# Side-chain requirements of a minibinder against an Aeromicrobium DUF222 protein

The target is a DUF222 domain-containing protein from Aeromicrobium, and the sequence used may represent a single domain.

Target sequence: MNPEPTIDAMRTAAQALRTGDARDRARAIQVAQDALDAAKAVALAEIDASKDYEIDGASTLNAWVRNQLRLNSGQATSLVKNVVALRDLPLMAGAAMSGQISAAHVRVFVYGLAHVGLEPMRQFEDVFVDVASHHEPAELFETVKHLKDTIHPEDLDDAWERGMDKEDIAVDALPDGWHVTGFLNTVTGAKLKKVLDSVSAPHDAEDTRTGAQRRVQGLDDLLTDILGDGLPADKGVKPHLSVFVDADTLEAAASHVKATTENPHLIPTTCRQHGRRSSPATVRSDQTC

Starting minibinder: SNELIIEVLPLSGDFVVVFIIINGKIIAISLEDRGETKYKKVKVDGKEVDVIATRNKDGSVTVRINDKVFILKKEQFELRVEDL

The predicted pose of the binder on its target:
Amino acid sequence: MNPEPTIDAMRTAAQALRTGDARDRARAIQVAQDALDAAKAVALAEIDASKDYEIDGASTLNAWVRNQLRLNSGQATSLVKNVVALRDLPLMAGAAMSGQISAAHVRVFVYGLAHVGLEPMRQFEDVFVDVASHHEPAELFETVKHLKDTIHPEDLDDAWERGMDKEDIAVDALPDGWHVTGFLNTVTGAKLKKVLDSVSAPHDAEDTRTGAQRRVQGLDDLLTDILGDGLPADKGVKPHLSVFVDADTLEAAASHVKATTENPHLIPTTCRQHGRRSSPATVRSDQTC
Amino acid sequence: SNELIIEVLPLSGDFVVVFIIINGKIIAISLEDRGETKYKKVKVDGKEVDVIATRNKDGSVTVRINDKVFILKKEQFELRVEDL
């Protein structure tokens, strides 16, 4: 059977992509892969809608994918979940089919359908597609997670209470150093992670430190700065308004603060007198406690 | 009473997502670049509400809700107002 002319053209293009600057080739190959992933997703959605998988003896799309595309169970399940999401979220489907977003972005929309719900995901679909078109999947996830935490603050409340019971930190001197152990609740852990992430980035391409080494050095730099500026007052002024950049955890903490009847979700701002914030902000990148 | 929450979620680059909660109704607006303005008209408790969000050149965000204007500076990307 002769290959179709389209397959021959793709083979010729792939051979041409073996020459030239490697960075340019990698970028171009990624664009082509995203386009092929989108084309595959469209074909699978059509097979699912028509039930044409039955023509090949499969009782489900998943079985068809495993048998005909020779993929393992996890790969098939992931593809089928993506197809269902493409049906339920037409703006996202259009972006995926045009190559504006990757399969990894589509999996974040699958997460949103499962954890946020169909109706809110449809309501804000245009915003999420806009984010996905300009940002990596992790930043899209951050945006969808923010919506989840706004709609379902009760999930954060339950996790919070379990974490509060486990809180511990010990800092013990040893002959050759110090041992730090413990468990941090969701809010404090998120603060620590955000602070360490902000001060532990690689300096440049020649930075050979591991992530763990960078975190320790970043912590040391932060502690040095704090000791140089003086320790925060723990008796005169009460900084009850702790400003944090992790919106997910900050919103959970704020939902536990008892509010008046007018305010079921208390986040201290410039306009609120009875409100109290345990967290500084929803801005992730530049807030610390 | 009427409650307003405005939260600005900054992403990499100049991109922000503005979440606006009016009496529990959620509105989201993405602003890709400084100088960008977007407009949404939504219904809250049966009344139409005009929402205009601007990503200002200095990095602040201006949100207009009908005839009221709120400015969120980079230092404080969250605003909560009672009695809107």
């Amino acid at each position: 059977m002769n290959p179709e002319p389209t397959i021959d053209a793709m083979r010729t293009a792939a051979q041409a992509l073996r020459t030239g600057d490697a960075r340019d080739r990698a970028r171009a190959i990624q664009v082509a892969q995203d386009a092929l992933d989108a084309a595959k997703a469209v074909a699978l959605a059509e097979i699912d809608a028509s039930k044409d998988y039955e023509i090949d003896g499969a009782s489900t799309l998943n079985a068809w994918v495993r048998n005909q595309l020779r993929l393992n169970s996890g790969q098939a399940t992931s593809l089928v979940k993506n197809v269902v999401a493409l049906r339920d979220l037409p703006l996202m489907a259009g972006a995926a089919m045009s190559g504006q977003i990757s399969a990894a972005h589509v999996r974040v929309f699958v997460y949103g359908l499962a954890h946020v719900g169909l109706e809110p995901m449809r309501q804000f679909e245009d915003v999420f597609v806009d984010v996905a078109s300009h940002h990596e999947p992790a930043e899209l996830f951050e945006t969808v997670k923010h919506l989840k935490d706004t709609i379902h603050p009760e999930d954060l409340d339950d996790a919070w209470e379990r974490g509060m019971d486990k809180e511990d930190i010990a800092v013990d001197a040893l002959p050759d150093g110090w041992h730090v152990t413990g468990f941090l609740n969701t809010v404090t852990g998120a603060k620590l992670k955000k602070v360490l992430d902000s001060v532990s980035a690689p300096h440049d391409a020649e930075d050979t430190r591991t992530g763990a080494q960078r975190r320790v050095q970043g912590l040391d730099d932060l502690l040095t700065d704090i000791l140089g500026d003086g320790l925060p007052a723990d008796k005169g002024v009460k900084p009850h308004l702790s400003v944090f950049v992790d919106a997910d955890t900050l919103e959970a903490a704020a939902s536990h603060v008892k509010a008046t009847t007018e305010n079921p979700h208390l986040i201290p701002t410039t306009c609120r007198q009875h409100g109290r914030r345990s967290s500084p902000a929803t801005v992730r990148s530049d807030q610390t406690c | 009473s009427n409650e307003l929450i405005i939260e600005v979620l900054p992403l990499s680059g100049d991109f922000v997502v503005v979440f606006i909660i009016i009496n529990g109704k959620i509105i989201a607006i993405s602003l890709e670049d400084r100088g960008e303005t977007k407009y949404k008209k939504v219904k809250v408790d049966g009344k139409e509400v005009d929402v205009i969000a601007t990503r200002n050149k200095d990095g602040s965000v201006t949100v207009r809700i009908n005839d009221k204007v709120f400015i969120l500076k980079k230092e404080q990307f969250e605003l909560r107002v009672e009695d809107l």

The site is a largely helical surface running from Q123 to T150, with H135 in a loop. It mixes hydrophobic residues with acids, threonines and histidines, and the binder meets it with β-strands. Throughout, residues numbered up to 84 are the binder's and higher numbers are the target's. Each mutant is made from, and compared with, the best design so far, called the template. All structures are modeled, so every effect on binding is a prediction and none is a measurement.

## 1. E7R and F15Y

E7, on the binder's first strand, hydrogen-bonds to the target's H146 and touches T282. F15, on the second strand, lies against D130, V131, H134 and H135. This mutant is predicted to bind more weakly than the template. R7 trades the H146 hydrogen bond for one to T150, Y15 bonds to D130, and the binder shifts, taking V17 off V127. Either mutation could be responsible, and neither is kept.

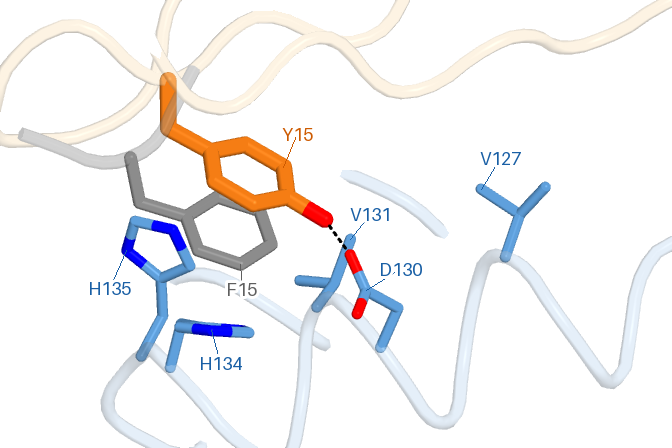
F15Y near V127, D130, V131, H134 and H135, with the old side chain in gray, the new in orange and target residues in blue. Dashes in these pictures mark polar contacts in a single prediction; the text counts only contacts that most of the models share.

## 2. A53V and E78H

Neither A53, on strand 5, nor E78, on strand 8, makes lasting contact with the target. According to the prediction, the mutant binds better and becomes the template. H78 reaches V283 and S285, while V53 stays out of the interface. The binder moves and gives up the salt bridge from K40 to D126. The added contact may explain the gain, but the mutations are not tested separately.

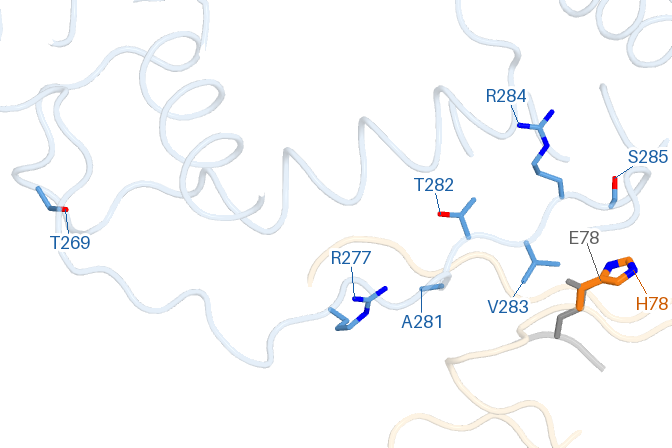
E78H with target residues including V283 and S285.

## 3. A28K and E75P

A28, on strand 3, sits against F124 and V127, whereas the loop residue E75 is outside the interface. The mutant is expected to bind far less tightly than the template, and no reliable complex emerges. A long, charged lysine probably suits this hydrophobic patch poorly, although the proline may also disturb its loop.

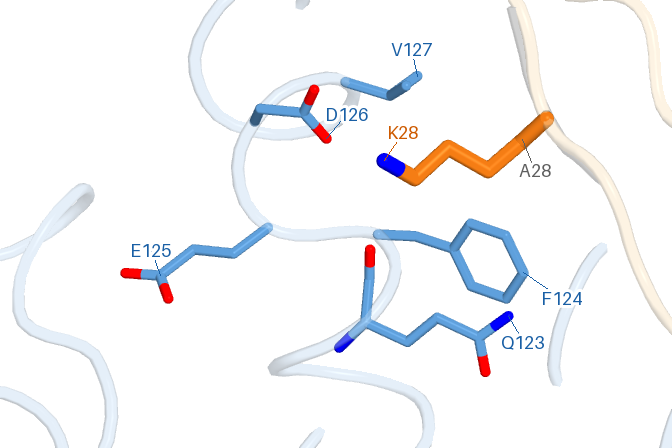
A28K overlaid on the template's pose, near F124 and V127.

## 4. F15D and F77W

F15 spans D130, V131, H134 and H135, and F77 is a loop residue with no regular partner. Predicted binding is about as strong as the template's, which stays in place. D15 keeps only H135, now with a hydrogen bond, and W77 finds no partner. As the binder resettles, F19 gains T143, but L9 leaves E142, L11 leaves E139 and V17 leaves V127. These losses have surprisingly little effect.

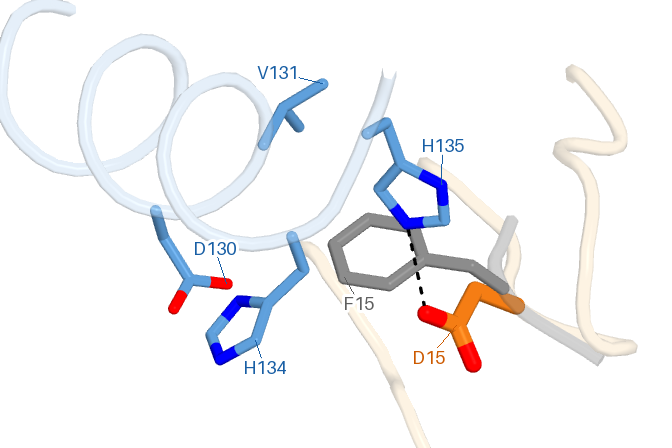
F15D beside D130, V131, H134 and H135.

## 5. L11M and V17L

L11, on strand 1, touches V131, H135 and E139, and V17, on strand 2, touches V127 and T143. The prediction has this mutant binding far worse than the template. M11 extends to T143, L17 loses V127, and L9 comes away from both E142 and T143. The longer side chains may crowd around T143 and displace L9, though their separate roles are unknown.

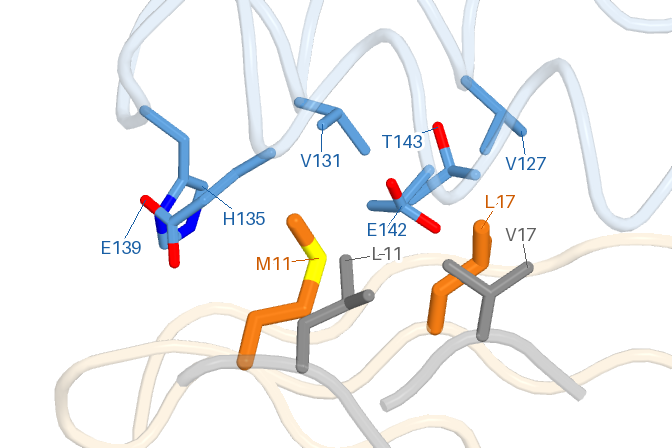
L11M and V17L with V127, V131, H135, E139, E142 and T143.

## 6. I26P

I26, on strand 3, contacts F124, L147, T150 and I151, and its backbone hydrogen-bonds to Q123. The proline mutant should, by the model, bind less tightly than the template. In an altered pose, P26 keeps the backbone bond, F124 and I151, but loses L147 and T150. Its compact ring probably fills this hydrophobic patch less well, and proline is also awkward in a strand.

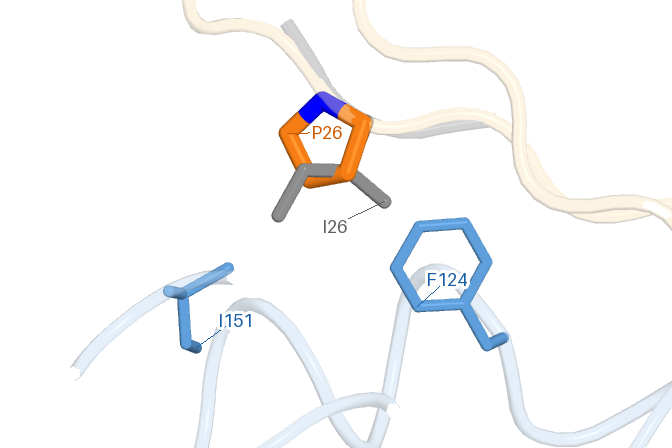
I26P near F124 and I151, with the old binder laid onto the new pose.

## 7. F19R and F77D

F19, on strand 2, rests on H146 and L147, while F77 does not engage the target. This mutant is computed to bind far more weakly than the template, and it cannot be placed with confidence. Putting a charge against L147 in place of an aromatic ring is a plausible cause, but F77D may contribute.

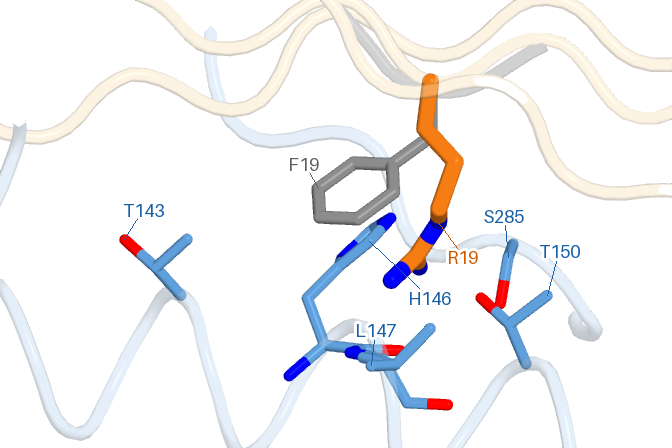
F19R overlaid on the template's pose, near T143, H146, L147 and T150.

## 8. F15N

The ring of F15 covers D130, V131, H134 and H135. According to the prediction, the asparagine mutant binds worse than the template. N15 holds only H135, through a hydrogen bond, and the neighboring contacts rearrange as they did with D15. Lost coverage may be the cost, but the contacts do not explain why the mutant carrying F15D and F77W fares better.

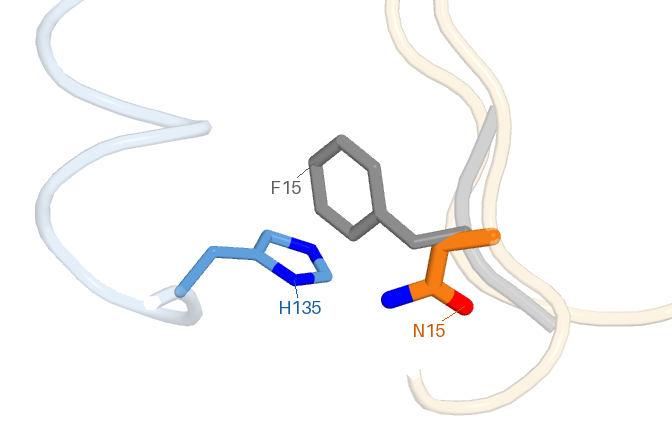
F15N beside H135, with the old binder laid onto the new pose.

## 9. E7L

E7 lies against H146 and hydrogen-bonds to it. The leucine mutant is expected to bind far less tightly than the template, with no dependable binding mode. Leucine cannot form that bond, and the arginine in mutant 1 also lacks it. This suggests that the pairing of carboxylate and histidine helps anchor the first strand.

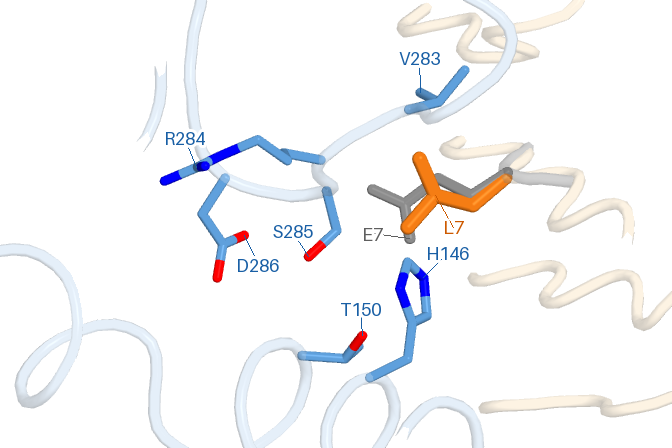
E7L overlaid on the template's pose, near H146 and T150.

## 10. F15Y

Here the F15 ring, set against D130, V131, H134 and H135, gains a hydroxyl with no accompanying mutation. The mutant is predicted to bind about as strongly as the template and is not adopted. Y15 hydrogen-bonds to D130 and the backbone of V131, but the binder shifts and V17 loses V127, so the effects may cancel. E7R is thus the likelier culprit in mutant 1, although the templates differ.

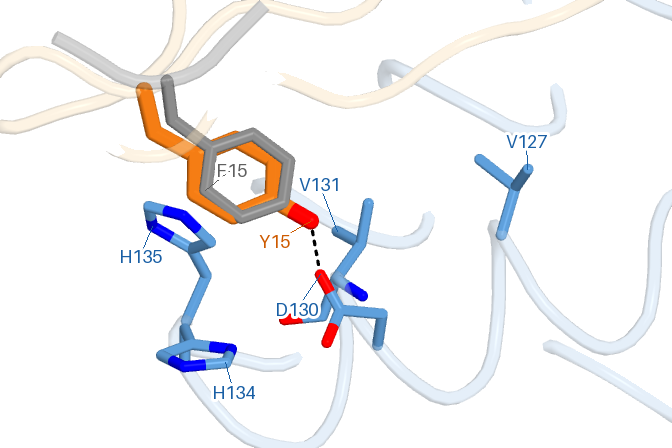
F15Y with V127, D130, V131, H134 and H135.

## 11. L9H

L9, on strand 1, lies across E142 and T143. In the prediction, the histidine mutant binds worse than the template. H9 retains both contacts and adds a hydrogen bond to T143, so the contacts alone do not account for the decline. One bond may not repay the cost of stripping water from a polar ring.

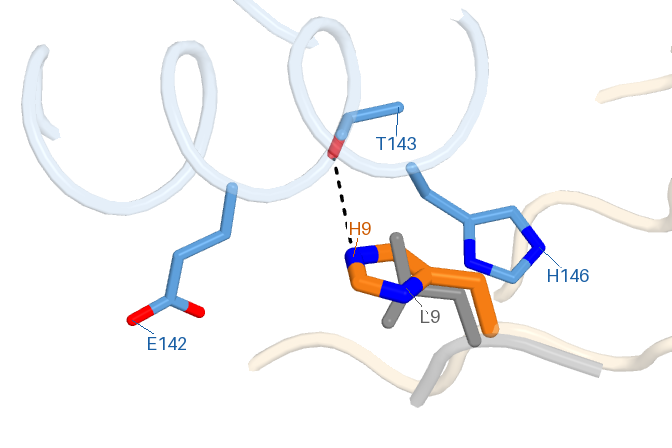
L9H beside E142, T143 and H146.

## 12. L9V and P10L

L9 contacts E142 and T143, whereas its neighbor P10 has no consistent partner. This mutant is expected to bind less tightly than the template. With the binder repositioned, V9 keeps E142 but exchanges T143 for H146, and L10 remains unengaged. Valine may be too short, or removing the proline may alter the strand.

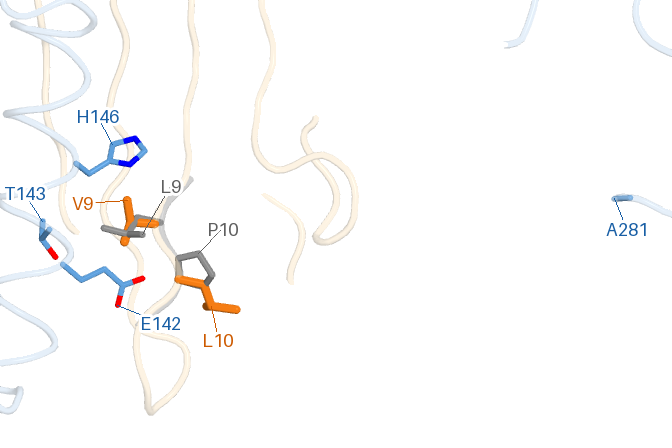
L9V and P10L near E142, T143 and H146.

## 13. F15R

Arginine replaces the ring that meets D130, V131, H134 and H135. Computed binding is about as strong as the template's, and the mutation is not kept. R15 forms a salt bridge with D130 and hydrogen bonds to H134 and H135. These gains seem to be offset by losses: position 15 leaves V131, V17 leaves V127, E32 leaves H134, and S30 no longer bonds to D130.

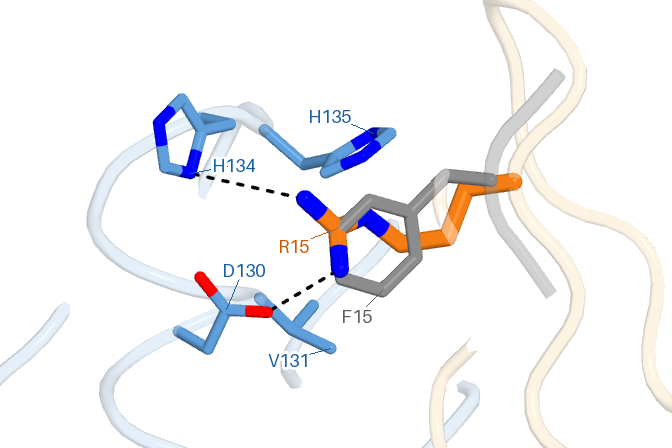
F15R with D130, V131, H134 and H135.

## 14. L11Q and F15L

L11 and F15 both touch V131 and H135, with L11 also reaching E139 and F15 reaching D130 and H134. According to the prediction, the mutant binds far worse than the template, and its placement is uncertain. Because position 15 accepts several other residues, suspicion falls on the polar Q11, but neither mutation is tested alone.

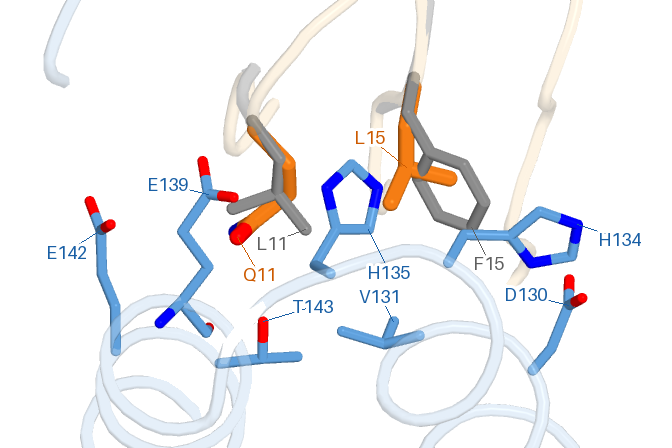
L11Q and F15L overlaid on the template's pose, near V131, H135 and E139.

## 15. E75D and R80E

Neither E75, in a loop, nor R80, on strand 8, holds on to the target. The mutant is expected to bind about as well as the template, which is retained. The new residues also stay clear of the interface, which probably explains why even a charge reversal is tolerated. I26 loses T150 at no evident cost.

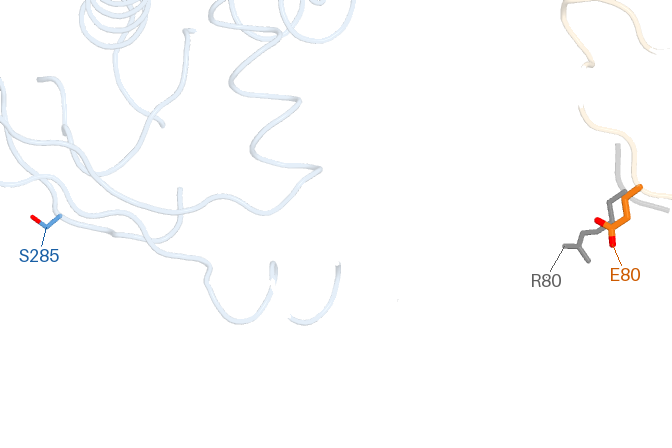
R80E shown with the target's S285.

## 16. E32L

E32, on strand 3, touches H134 and sits close to the similarly charged D130. This mutant is predicted to bind more strongly and becomes the template. L32 itself makes no lasting contact, so the likely benefit is relief of charge repulsion. The binder settles differently, bringing I29 against F124 and V127, and L31 against D130. Meanwhile, L11 and F15 release V131, and F15 also leaves D130.

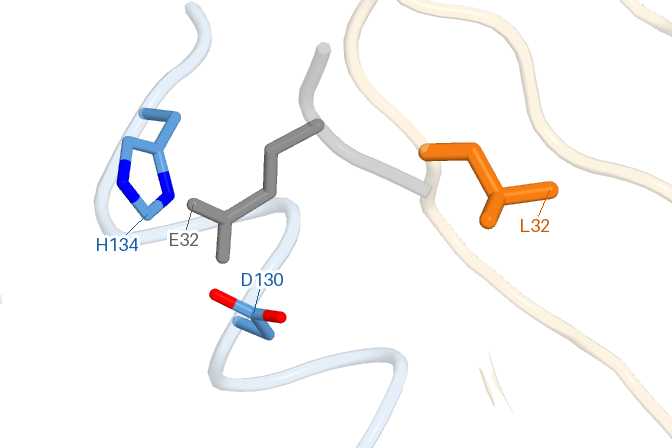
E32L near D130 and H134.

## 17. I26M

In the new template, I26 contacts F124, L147 and T150. According to the prediction, the methionine mutant binds worse. M26 loses T150, though its backbone bonds to Q123. The binder shifts again, restoring the earlier contacts of L11 and F15 while undoing those gained by I29 and L31. As with proline, the replacement seems to fit this patch less well than the branched isoleucine.

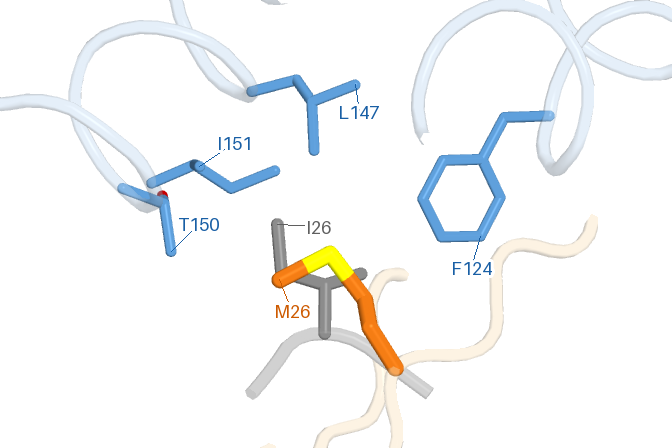
I26M with F124, L147, T150 and I151.

## What the target asks of a binder

The best design is mutant 16, which carries E32L, A53V and E78H. It has a confidently modeled interface and is predicted to bind better than the starting design.

Final minibinder: SNELIIEVLPLSGDFVVVFIIINGKIIAISLLDRGETKYKKVKVDGKEVDVIVTRNKDGSVTVRINDKVFILKKEQFHLRVEDL

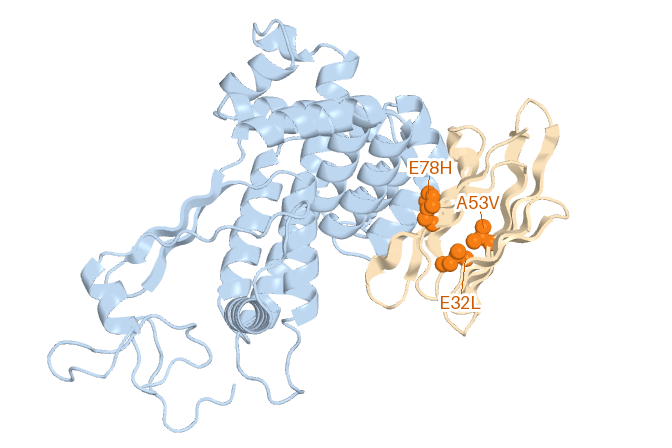
The final complex, with the target in pale blue, the binder in pale orange and side chains that differ from the start as orange spheres.

The predictions favor glutamate at position 7 to bond with H146, leucine at 9 across E142 and T143, and isoleucine at 26 against F124, L147 and T150. Paired mutations argue more tentatively for keeping L11, V17, F19 and a small residue at 28. In the final model, I29 and L31 cover the stretch from F124 to V131, S12 bonds to H135 and E139, and K38 pairs with D130, although none of these binder positions is varied. Position 15 is more permissive, accepting tyrosine or arginine without gain, but not asparagine. V53 and H78 are favored only as a pair, and neither is a steady contact in the final model.

The predictions argue against an acid at position 32 beside D130, and probably against charges facing the target's hydrophobic patches. They also give no support to adding hydrogen bonds at the expense of well-fitted hydrophobic side chains.